Engineer: The target is acyl carrier protein from Rhodovibrio: MTTFEQVREVLASTLQLGDSVKTFTPETGLLDEIPEFDSMAVVNVVAGLEEHFDIVIDDEELTAEHFATLGSLTVFVDDKLTANAA

The starting binder is a nanobody: QVQLVESGGGSVQAGGSLRLSCAASGSTISDYAMAWFRQAPGKGREGVAVINSDASYADAVKGRFTISQDNAKNTLYLQMNSLKPEDTAMYYCAAKRKNPNNPFVVFGPRNAYWGQGTQVTVSS

In silico complex, binder last:
């Protein structure tokens, strides 16, 4: 599975979105776009990403742009995976 | 820098209520974003409620759980009403120092402070 597909699955499970995530594209808006993506959603999505990808995410490295779209979140995760692949 | 000790867990029948407490020492909790997490056996840790400026809740507990804090007692609370067997888990208090320039809060195992947990068991 691609990183995009894996991030999409993490969103589906943590936000309980079900099969509706199959219509998501890299341009799909998240923060301030869907009502399920509130403050608690950020906490749980980050925890889900950390667990699924076995990475560490610090809130100091997160910006609103990372959560703007599914694509921008995917790029963030790809960057973390590249940085941790030592 | 901050130490967290949870209490108030126990066994209760479905429909019952419990109030969890998280006593903090070493720092003032008003400087921290505070949260409750829970972990059921064989499952991952999940966030239940967070308070930074406002309270936010997981969908599964909305309307039943209330997070609050008493800065004078340096204590975080979770009021749990209408408990269900699905609420059975170890409940953890977490703290992360507030950054007023960053609206995001991450409660990771190495970048937040955690208590040792208090068990909540809800029987049918």
């Amino acid at each position: 599975m691609t990183t995009f597909e894996q991030v999409r699955e993490v969103l589906a499970s943590t936000l309980q979105l079900g099969d509706s995530v199959k219509t998501f594209t890299p341009e799909t808006g998240l923060l301030d776009e869907i009502p399920e993506f509130d403050s608690m959603a950020v906490v749980n999505v980050v925890a889900g990403l950390e667990e699924h990808f076995d990475i560490v995410i610090d809130d100091e490295e997160l910006t609103a742009e990372h959560f703007a779209t599914l694509g921008s979140l995917t790029v963030f995760v790809d960057d973390k995976l590249t940085a941790n692949a030592a | 820098q901050v130490q967290l000790v949870e209490s108030g867990g126990g066994s209760v029948q479905a429909g019952g209520s419990l109030r969890l407490s998280c006593a903090a020492s070493g720092s003032t909790i008003s400087d921290y974003a505070m949260a409750w997490f829970r972990q059921a056996p064989g499952k991952g840790r999940e966030g239940v409620a967070v308070i930074n400026s406002d309270a936010s809740y997981a969908d599964a507990v909305k309307g039943r759980f209330t997070i609050s804090q008493d800065n004078a007692k340096n204590t975080l609370y979770l009021q749990m009403n209408s408990l269900k067997p699905e609420d059975t888990a170890m409940y953890y208090c977490a703290a992360k120092r507030k950054n007023p320039n960053n609206p995001f809060v991450v409660f990771g195992p190495r970048n937040a402070y955690w208590g040792q947990g208090t068990q909540v068991t809800v029987s049918s």

Where do they meet?

Analyst: The structures and binding changes here are all computed predictions, not observations. Numbering is sequential along each chain, not by an antibody scheme.

The site mixes hydrophobic and acidic residues on helices and loops. In the binder's CDR3, F104 rests among target L31, V42, L62, T63, A64 and F67, V106 meets target V46 and D59, and F107 lies against target V43. Binder K96 forms salt bridges with target D58 and D59, while binder N99, N102 and N111 hydrogen-bond along the target's I57 to E60 stretch. In CDR2, V50 and S56 cover target M40. Framework residues F37, G47 and K62 meet target V43, N44 and D38, respectively.

Engineer: Would you expect N102Y to help this binder engage the target?

Analyst: Yes, it is predicted to help. The CDR3 asparagine hydrogen-bonds to the backbone of target D59, whereas tyrosine lies against D59 and E60. Binder N111 gains a hydrogen bond to target D58, and binder V106 loses its backbone bond to D59. The ring's broad surface probably outweighs the lost bonds. N102Y enters the working design, the baseline for comparison.

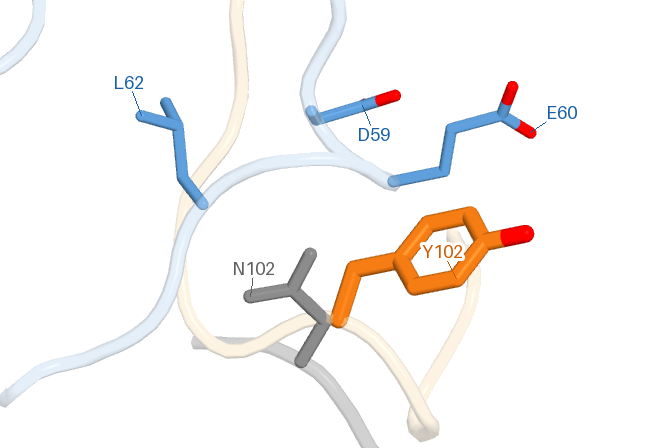
N102Y beside target D59, E60 and L62, with the old side chain gray, the new one orange and target residues blue. Dashes in these pictures mark polar contacts in a single prediction; the description keeps to bonds found in a majority of the models.

Engineer: I only have budget for mutations that improve binding. Does S56N qualify?

Analyst: It doesn't; predicted binding is flat. The CDR2 serine touches target M40 and bonds to its backbone. Asparagine bonds to target S39 instead, and binder V50 picks up target V43. It looks like an even trade, and serine stays.

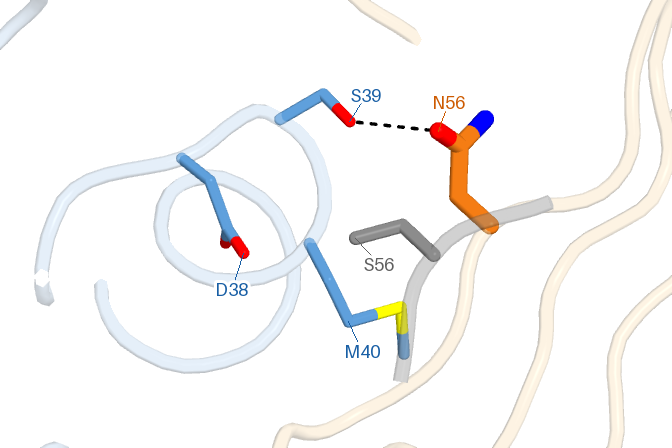
S56N beside target D38, S39 and M40.

Engineer: Is the F104R candidate a stronger binder than the working design?

Analyst: No, it is predicted to be far weaker. Of the largely hydrophobic cluster around phenylalanine, arginine keeps only target L31. The binder shifts, its K96 and Y102 lose their contacts with target D59, and its S56 loses the bond to target M40. A charged group is probably costly in such a nonpolar spot.

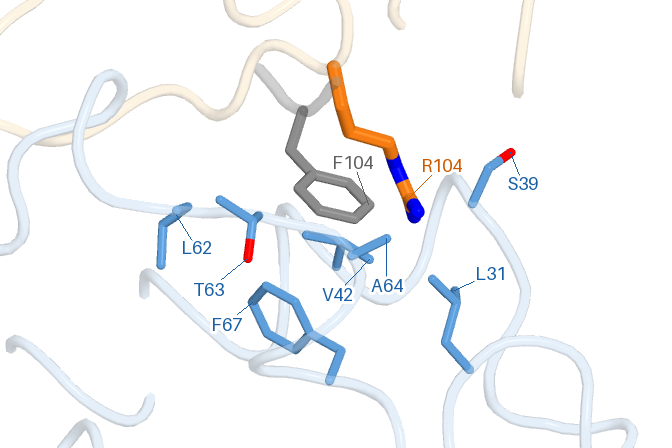
F104R with target L31, V42, L62, T63, A64 and F67.

Engineer: What's the binding outcome of V106N?

Analyst: A large predicted reduction. Valine sits against target V46, D58 and D59. Asparagine keeps V46 and D59 and adds a hydrogen bond to the backbone of target I57, but binder F104 loses target L62. The new bond may not repay the cost of stripping water from an amide beside V46.

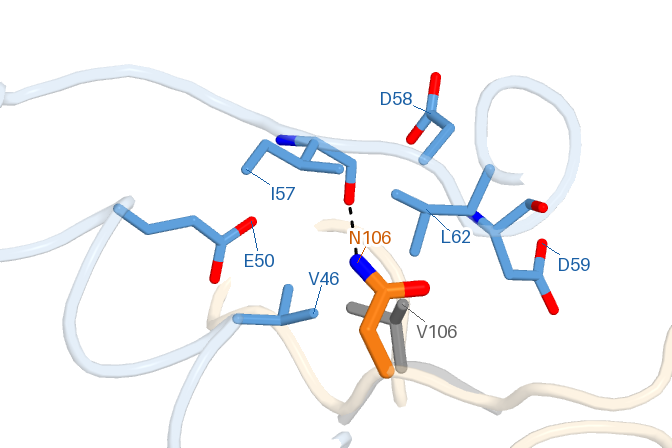
V106N with target V46, I57, D58, D59 and L62.

Engineer: What's Y57F likely to do to binding?

Analyst: Likely nothing, by the prediction. This CDR2 residue only grazes target D38 and M40 with or without its hydroxyl, so tyrosine stays.

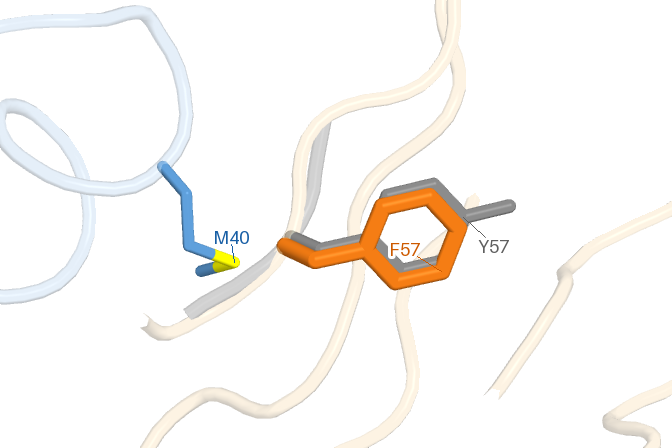
Y57F near target M40.

Engineer: Describe the change in predicted affinity resulting from K96H.

Analyst: Predicted affinity falls. Lysine pairs with target D58 and D59, while the shorter, mostly neutral histidine hardly reaches D59. A new hydrogen bond from binder S56 to target S39 apparently cannot replace those salt bridges.

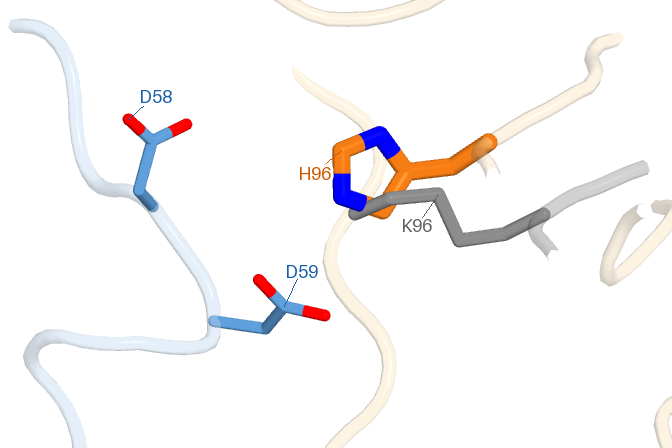
K96H beside target D58 and D59.

Engineer: Would you expect Y57M to help the binder engage?

Analyst: No, predicted engagement seems unaffected. Methionine skims target D38 and M40 just as tyrosine does, which suggests the ring contributes little here. The working design is unchanged.

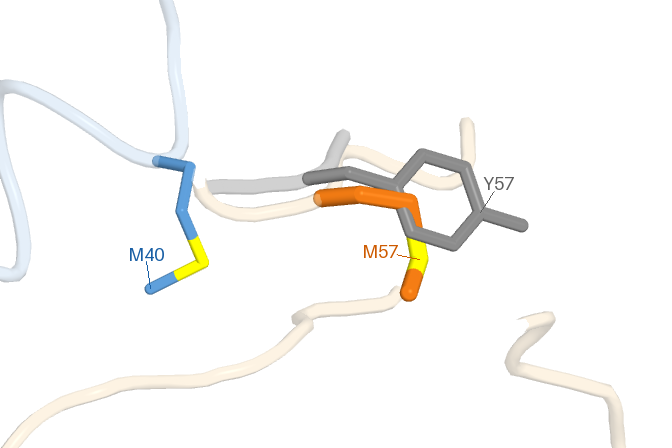
Y57M near target M40.

Engineer: Does N111V qualify for my budget?

Analyst: It qualifies; predicted binding goes up. Valine gives up asparagine's hydrogen bond to target D58 but stays against that residue, and neighboring binder R110 now settles on target V56. The gain may come from better local packing, with the lost bond worth little in competition with water. N111V joins N102Y in the working design.

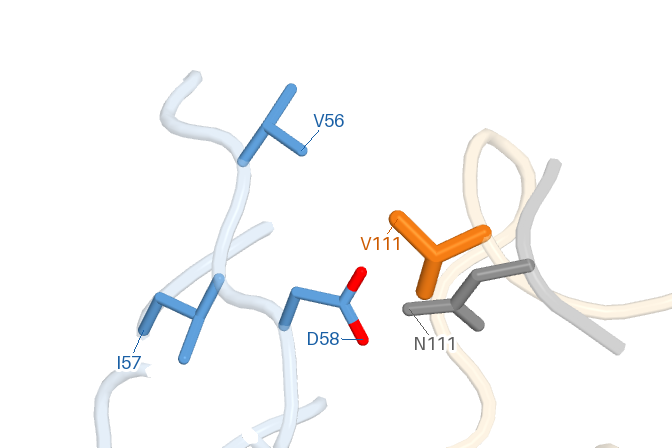
N111V beside target V56, I57 and D58.

Engineer: On this new background, is Y57F a stronger binder than the working design?

Analyst: No, the two are equivalent in the prediction. Either ring makes only glancing contact with target M40, so tyrosine again stays.

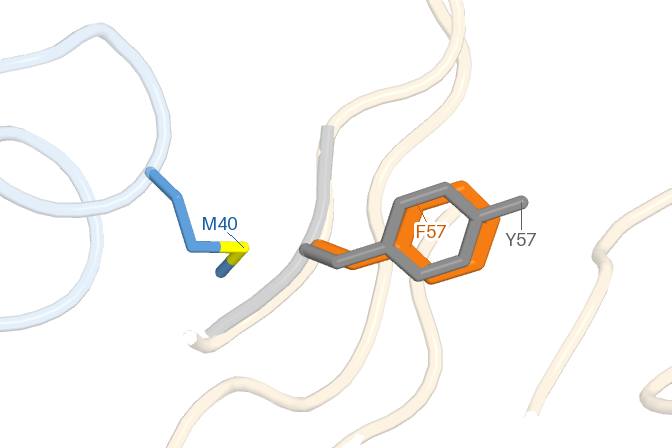
Y57F shown with target M40.

Engineer: What's the binding outcome of F104Y?

Analyst: A predicted reduction. Tyrosine retains target V42, L62, T63, A64 and F67 but loses L31. The ring still covers most of the patch, but its polar hydroxyl probably fits poorly there.

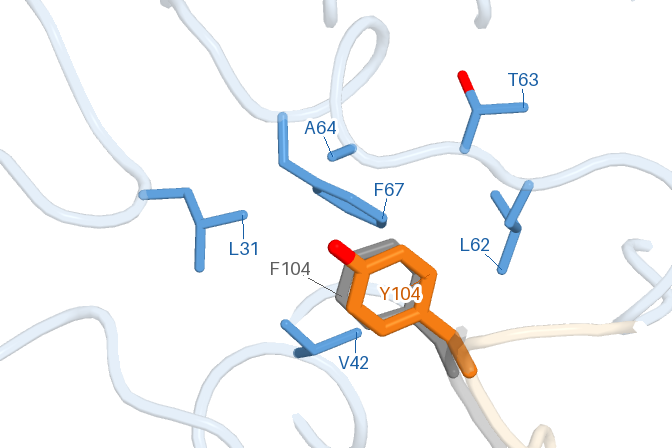
F104Y among target L31, V42, L62, T63, A64 and F67.

Engineer: What's Y102K likely to do to binding?

Analyst: It is expected to diminish it greatly. Tyrosine lies along target D59 and E60. Lysine still touches E60 and hydrogen-bonds to the backbones of target D59 and L62, and binder N99 gains a bond to E60. Yet lysine forms no salt bridge, and binder F104 loses target L31 and A64. The ring may both cover this surface and help seat F104.

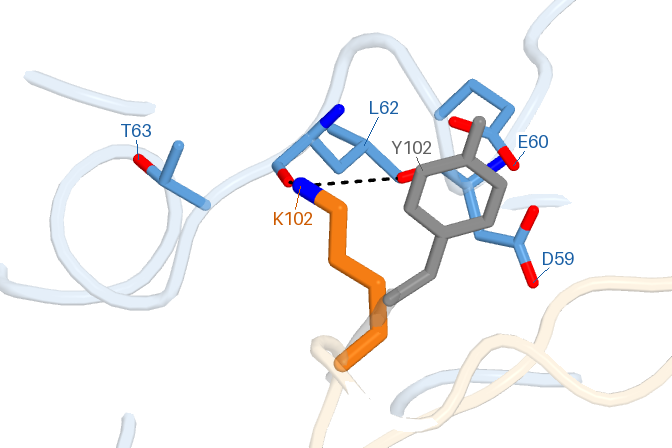
Y102K beside target D59, E60, L62 and T63.

Engineer: Describe the change in predicted affinity resulting from G108H.

Analyst: Predicted affinity rises. This CDR3 glycine scarcely reaches target E50, whereas histidine rests against target E50 and V56, apparently filling unused space. Binder S56 also gains contact with target M40. The working design now carries G108H alongside N102Y and N111V.

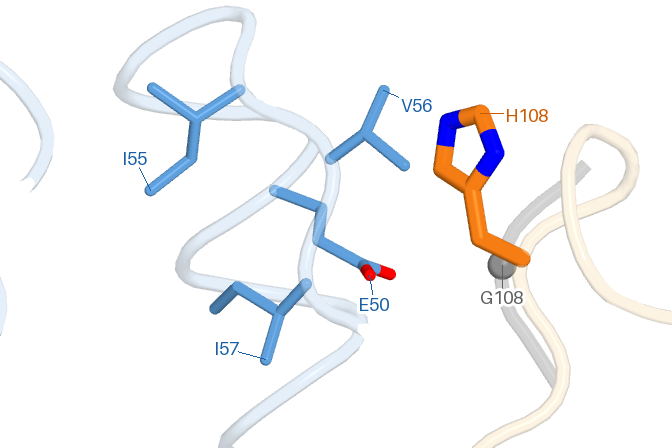
G108H beside target E50, I55, V56 and I57.

Engineer: Would you expect F107L to help engagement?

Analyst: No, it is predicted to hinder it severely. Phenylalanine presses against V43 on a target helix, while leucine only brushes it, though binder S56 gains contact with target S39. Being hydrophobic seems insufficient without the ring's reach and shape.

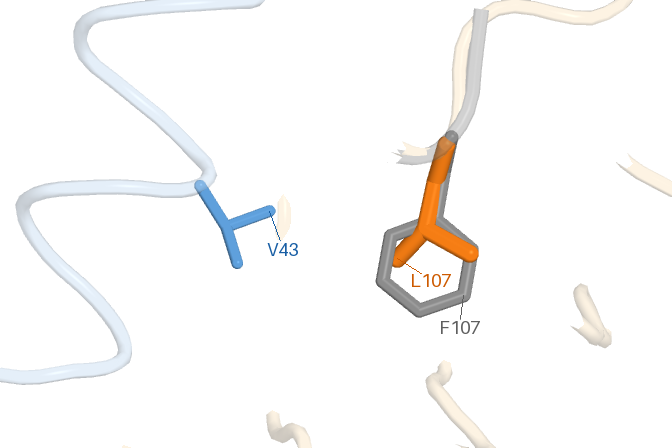
F107L beside target V43.

Engineer: Does K96S earn a place in a budget reserved for better binders?

Analyst: It doesn't; predicted binding goes down sharply. The salt bridges to target D58 and D59 vanish, serine finds no lasting contact, and binder V111 comes away from D58. Together with the histidine result, this suggests the position needs both length and positive charge.

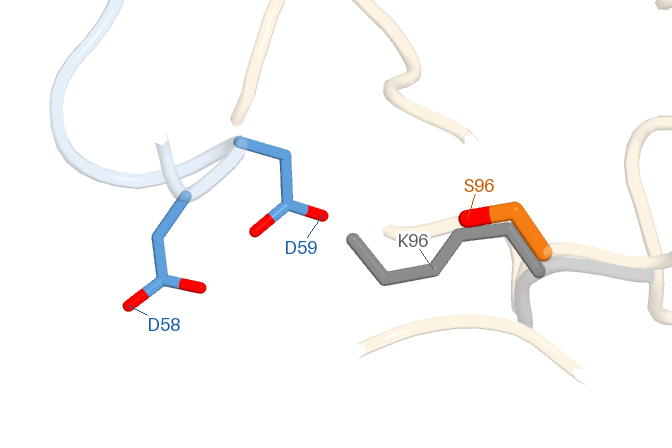
K96S beside target D58 and D59.

Engineer: Is the F104L candidate stronger than the working design?

Analyst: No, it is predicted to be weaker. Leucine keeps target L62, T63 and F67 but loses L31, V42 and A64. Its chemistry suits the patch, but it seems too small to span it.

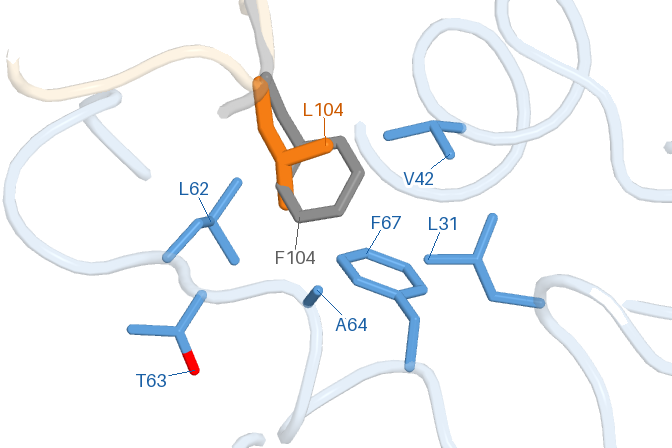
F104L among target L31, V42, L62, T63, A64 and F67.

Engineer: What's the binding outcome of H108R?

Analyst: A large predicted reduction. Arginine exchanges histidine's fit against target E50 and V56 for salt bridges with E50 and D58 and a hydrogen bond to the target's I57 backbone. Binder V106 regains its backbone bond to target D59, but binder K96 and V106 both lose D58, and binder R110 loses V56. Arginine may be competing with K96 for the same acid while disrupting nearby packing.

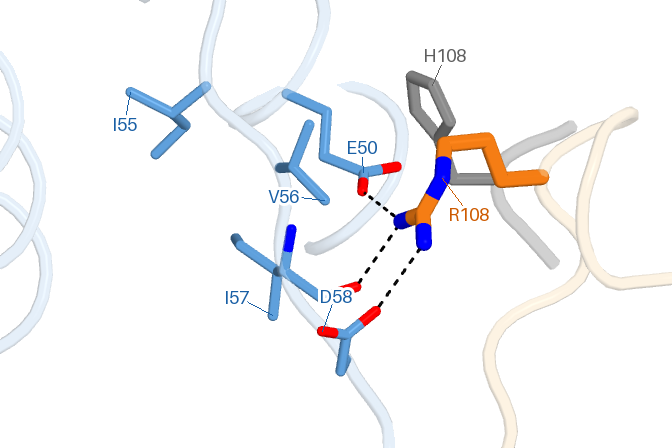
H108R with target E50, V56, I57 and D58.

Engineer: What's H108Y likely to do to binding?

Analyst: Likely diminish it greatly, according to the prediction. Tyrosine touches target E50 and V56 just as histidine does, so the local contacts don't explain the drop. Elsewhere, binder Y102 loses target D59 and binder V111 loses target D58, so the larger ring may displace the loop.

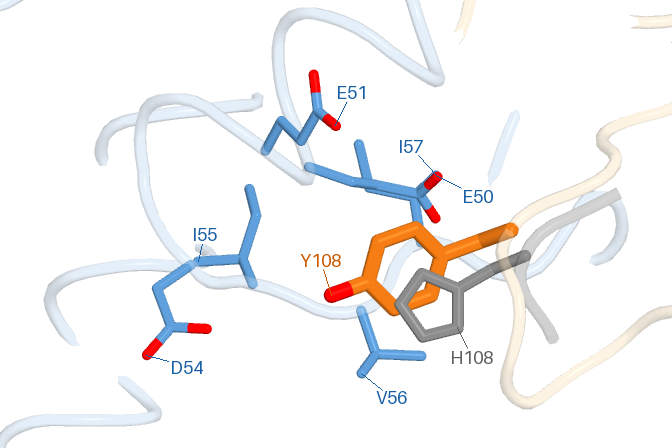
H108Y with target E50, E51, D54, I55, V56 and I57.

Engineer: Describe the change in predicted affinity with S56T.

Analyst: Predicted affinity holds steady. Threonine loses serine's hydrogen bond and close contact with target M40, only skimming it and S39, and binder F107 loses target V43. The contacts don't explain why this costs so little, particularly given F107L. Serine stays.

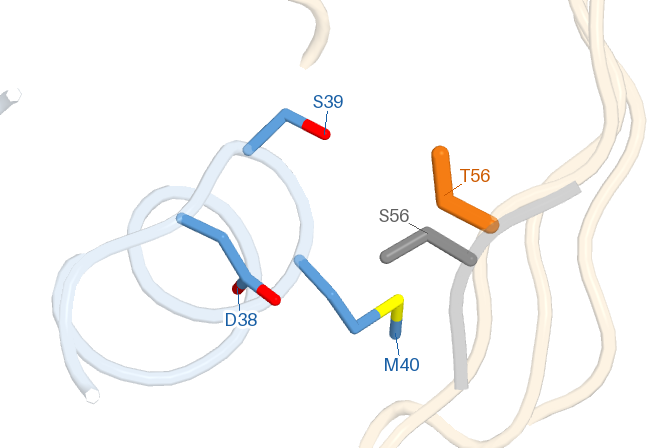
S56T beside target D38, S39 and M40.

Engineer: Would you expect H108Q to help the binder engage the target?

Analyst: No, it is predicted to hinder engagement greatly. Glutamine leaves target E50 and V56 to hydrogen-bond with target D58 and the I57 backbone. Binder Y102 gains a bond to target E60 and binder S56 touches target S39, but binder K96 and V111 lose D58, and binder R110 loses V56. As with arginine, new polar contacts seem to displace more useful ones.

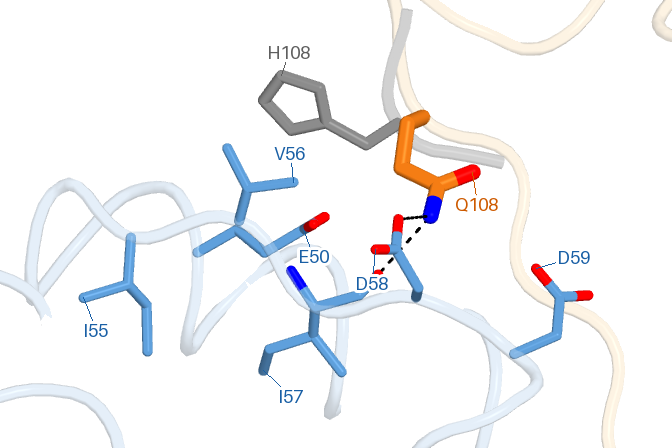
H108Q with target E50, V56, I57, D58 and D59.

Engineer: Which design comes out best overall?

Analyst: The one carrying N102Y, G108H and N111V, which is predicted to bind far better than the starting nanobody, with a confidently modelled interface: QVQLVESGGGSVQAGGSLRLSCAASGSTISDYAMAWFRQAPGKGREGVAVINSDASYADAVKGRFTISQDNAKNTLYLQMNSLKPEDTAMYYCAAKRKNPNYPFVVFHPRVAYWGQGTQVTVSS

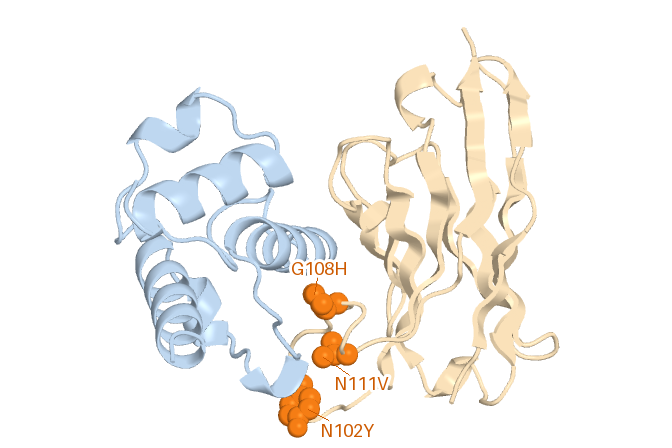
The final complex, with the target pale blue, the binder pale orange and the side chains of N102Y, G108H and N111V as orange spheres.

Engineer: What does this target want from a binder?

Analyst: The predictions favor a closely fitting CDR3 with a hydrophobic core. That means phenylalanine at binder 104 to span the patch that includes target L31 and F67, nonpolar valine at 106 beside target V46, and phenylalanine at 107 over target V43. They also favor a long, positive lysine at binder 96, paired with target D58 and D59.

Around that core, the predicted gains go with packing: tyrosine at binder 102 along target D59 and E60, compact histidine at 108 against target E50 and V56, and valine at 111 against target D58. Binder 56 and 57 tolerate the mutations tried but gain nothing from them.

The predictions argue against shrinking the core's rings, making the core more polar, removing the charge at 96 or enlarging the ring at 108. They also discourage adding positive charge merely because the target is acidic. At binder 102 and 108, extra hydrogen bonds or salt bridges come with lost contacts nearby and much weaker predicted binding.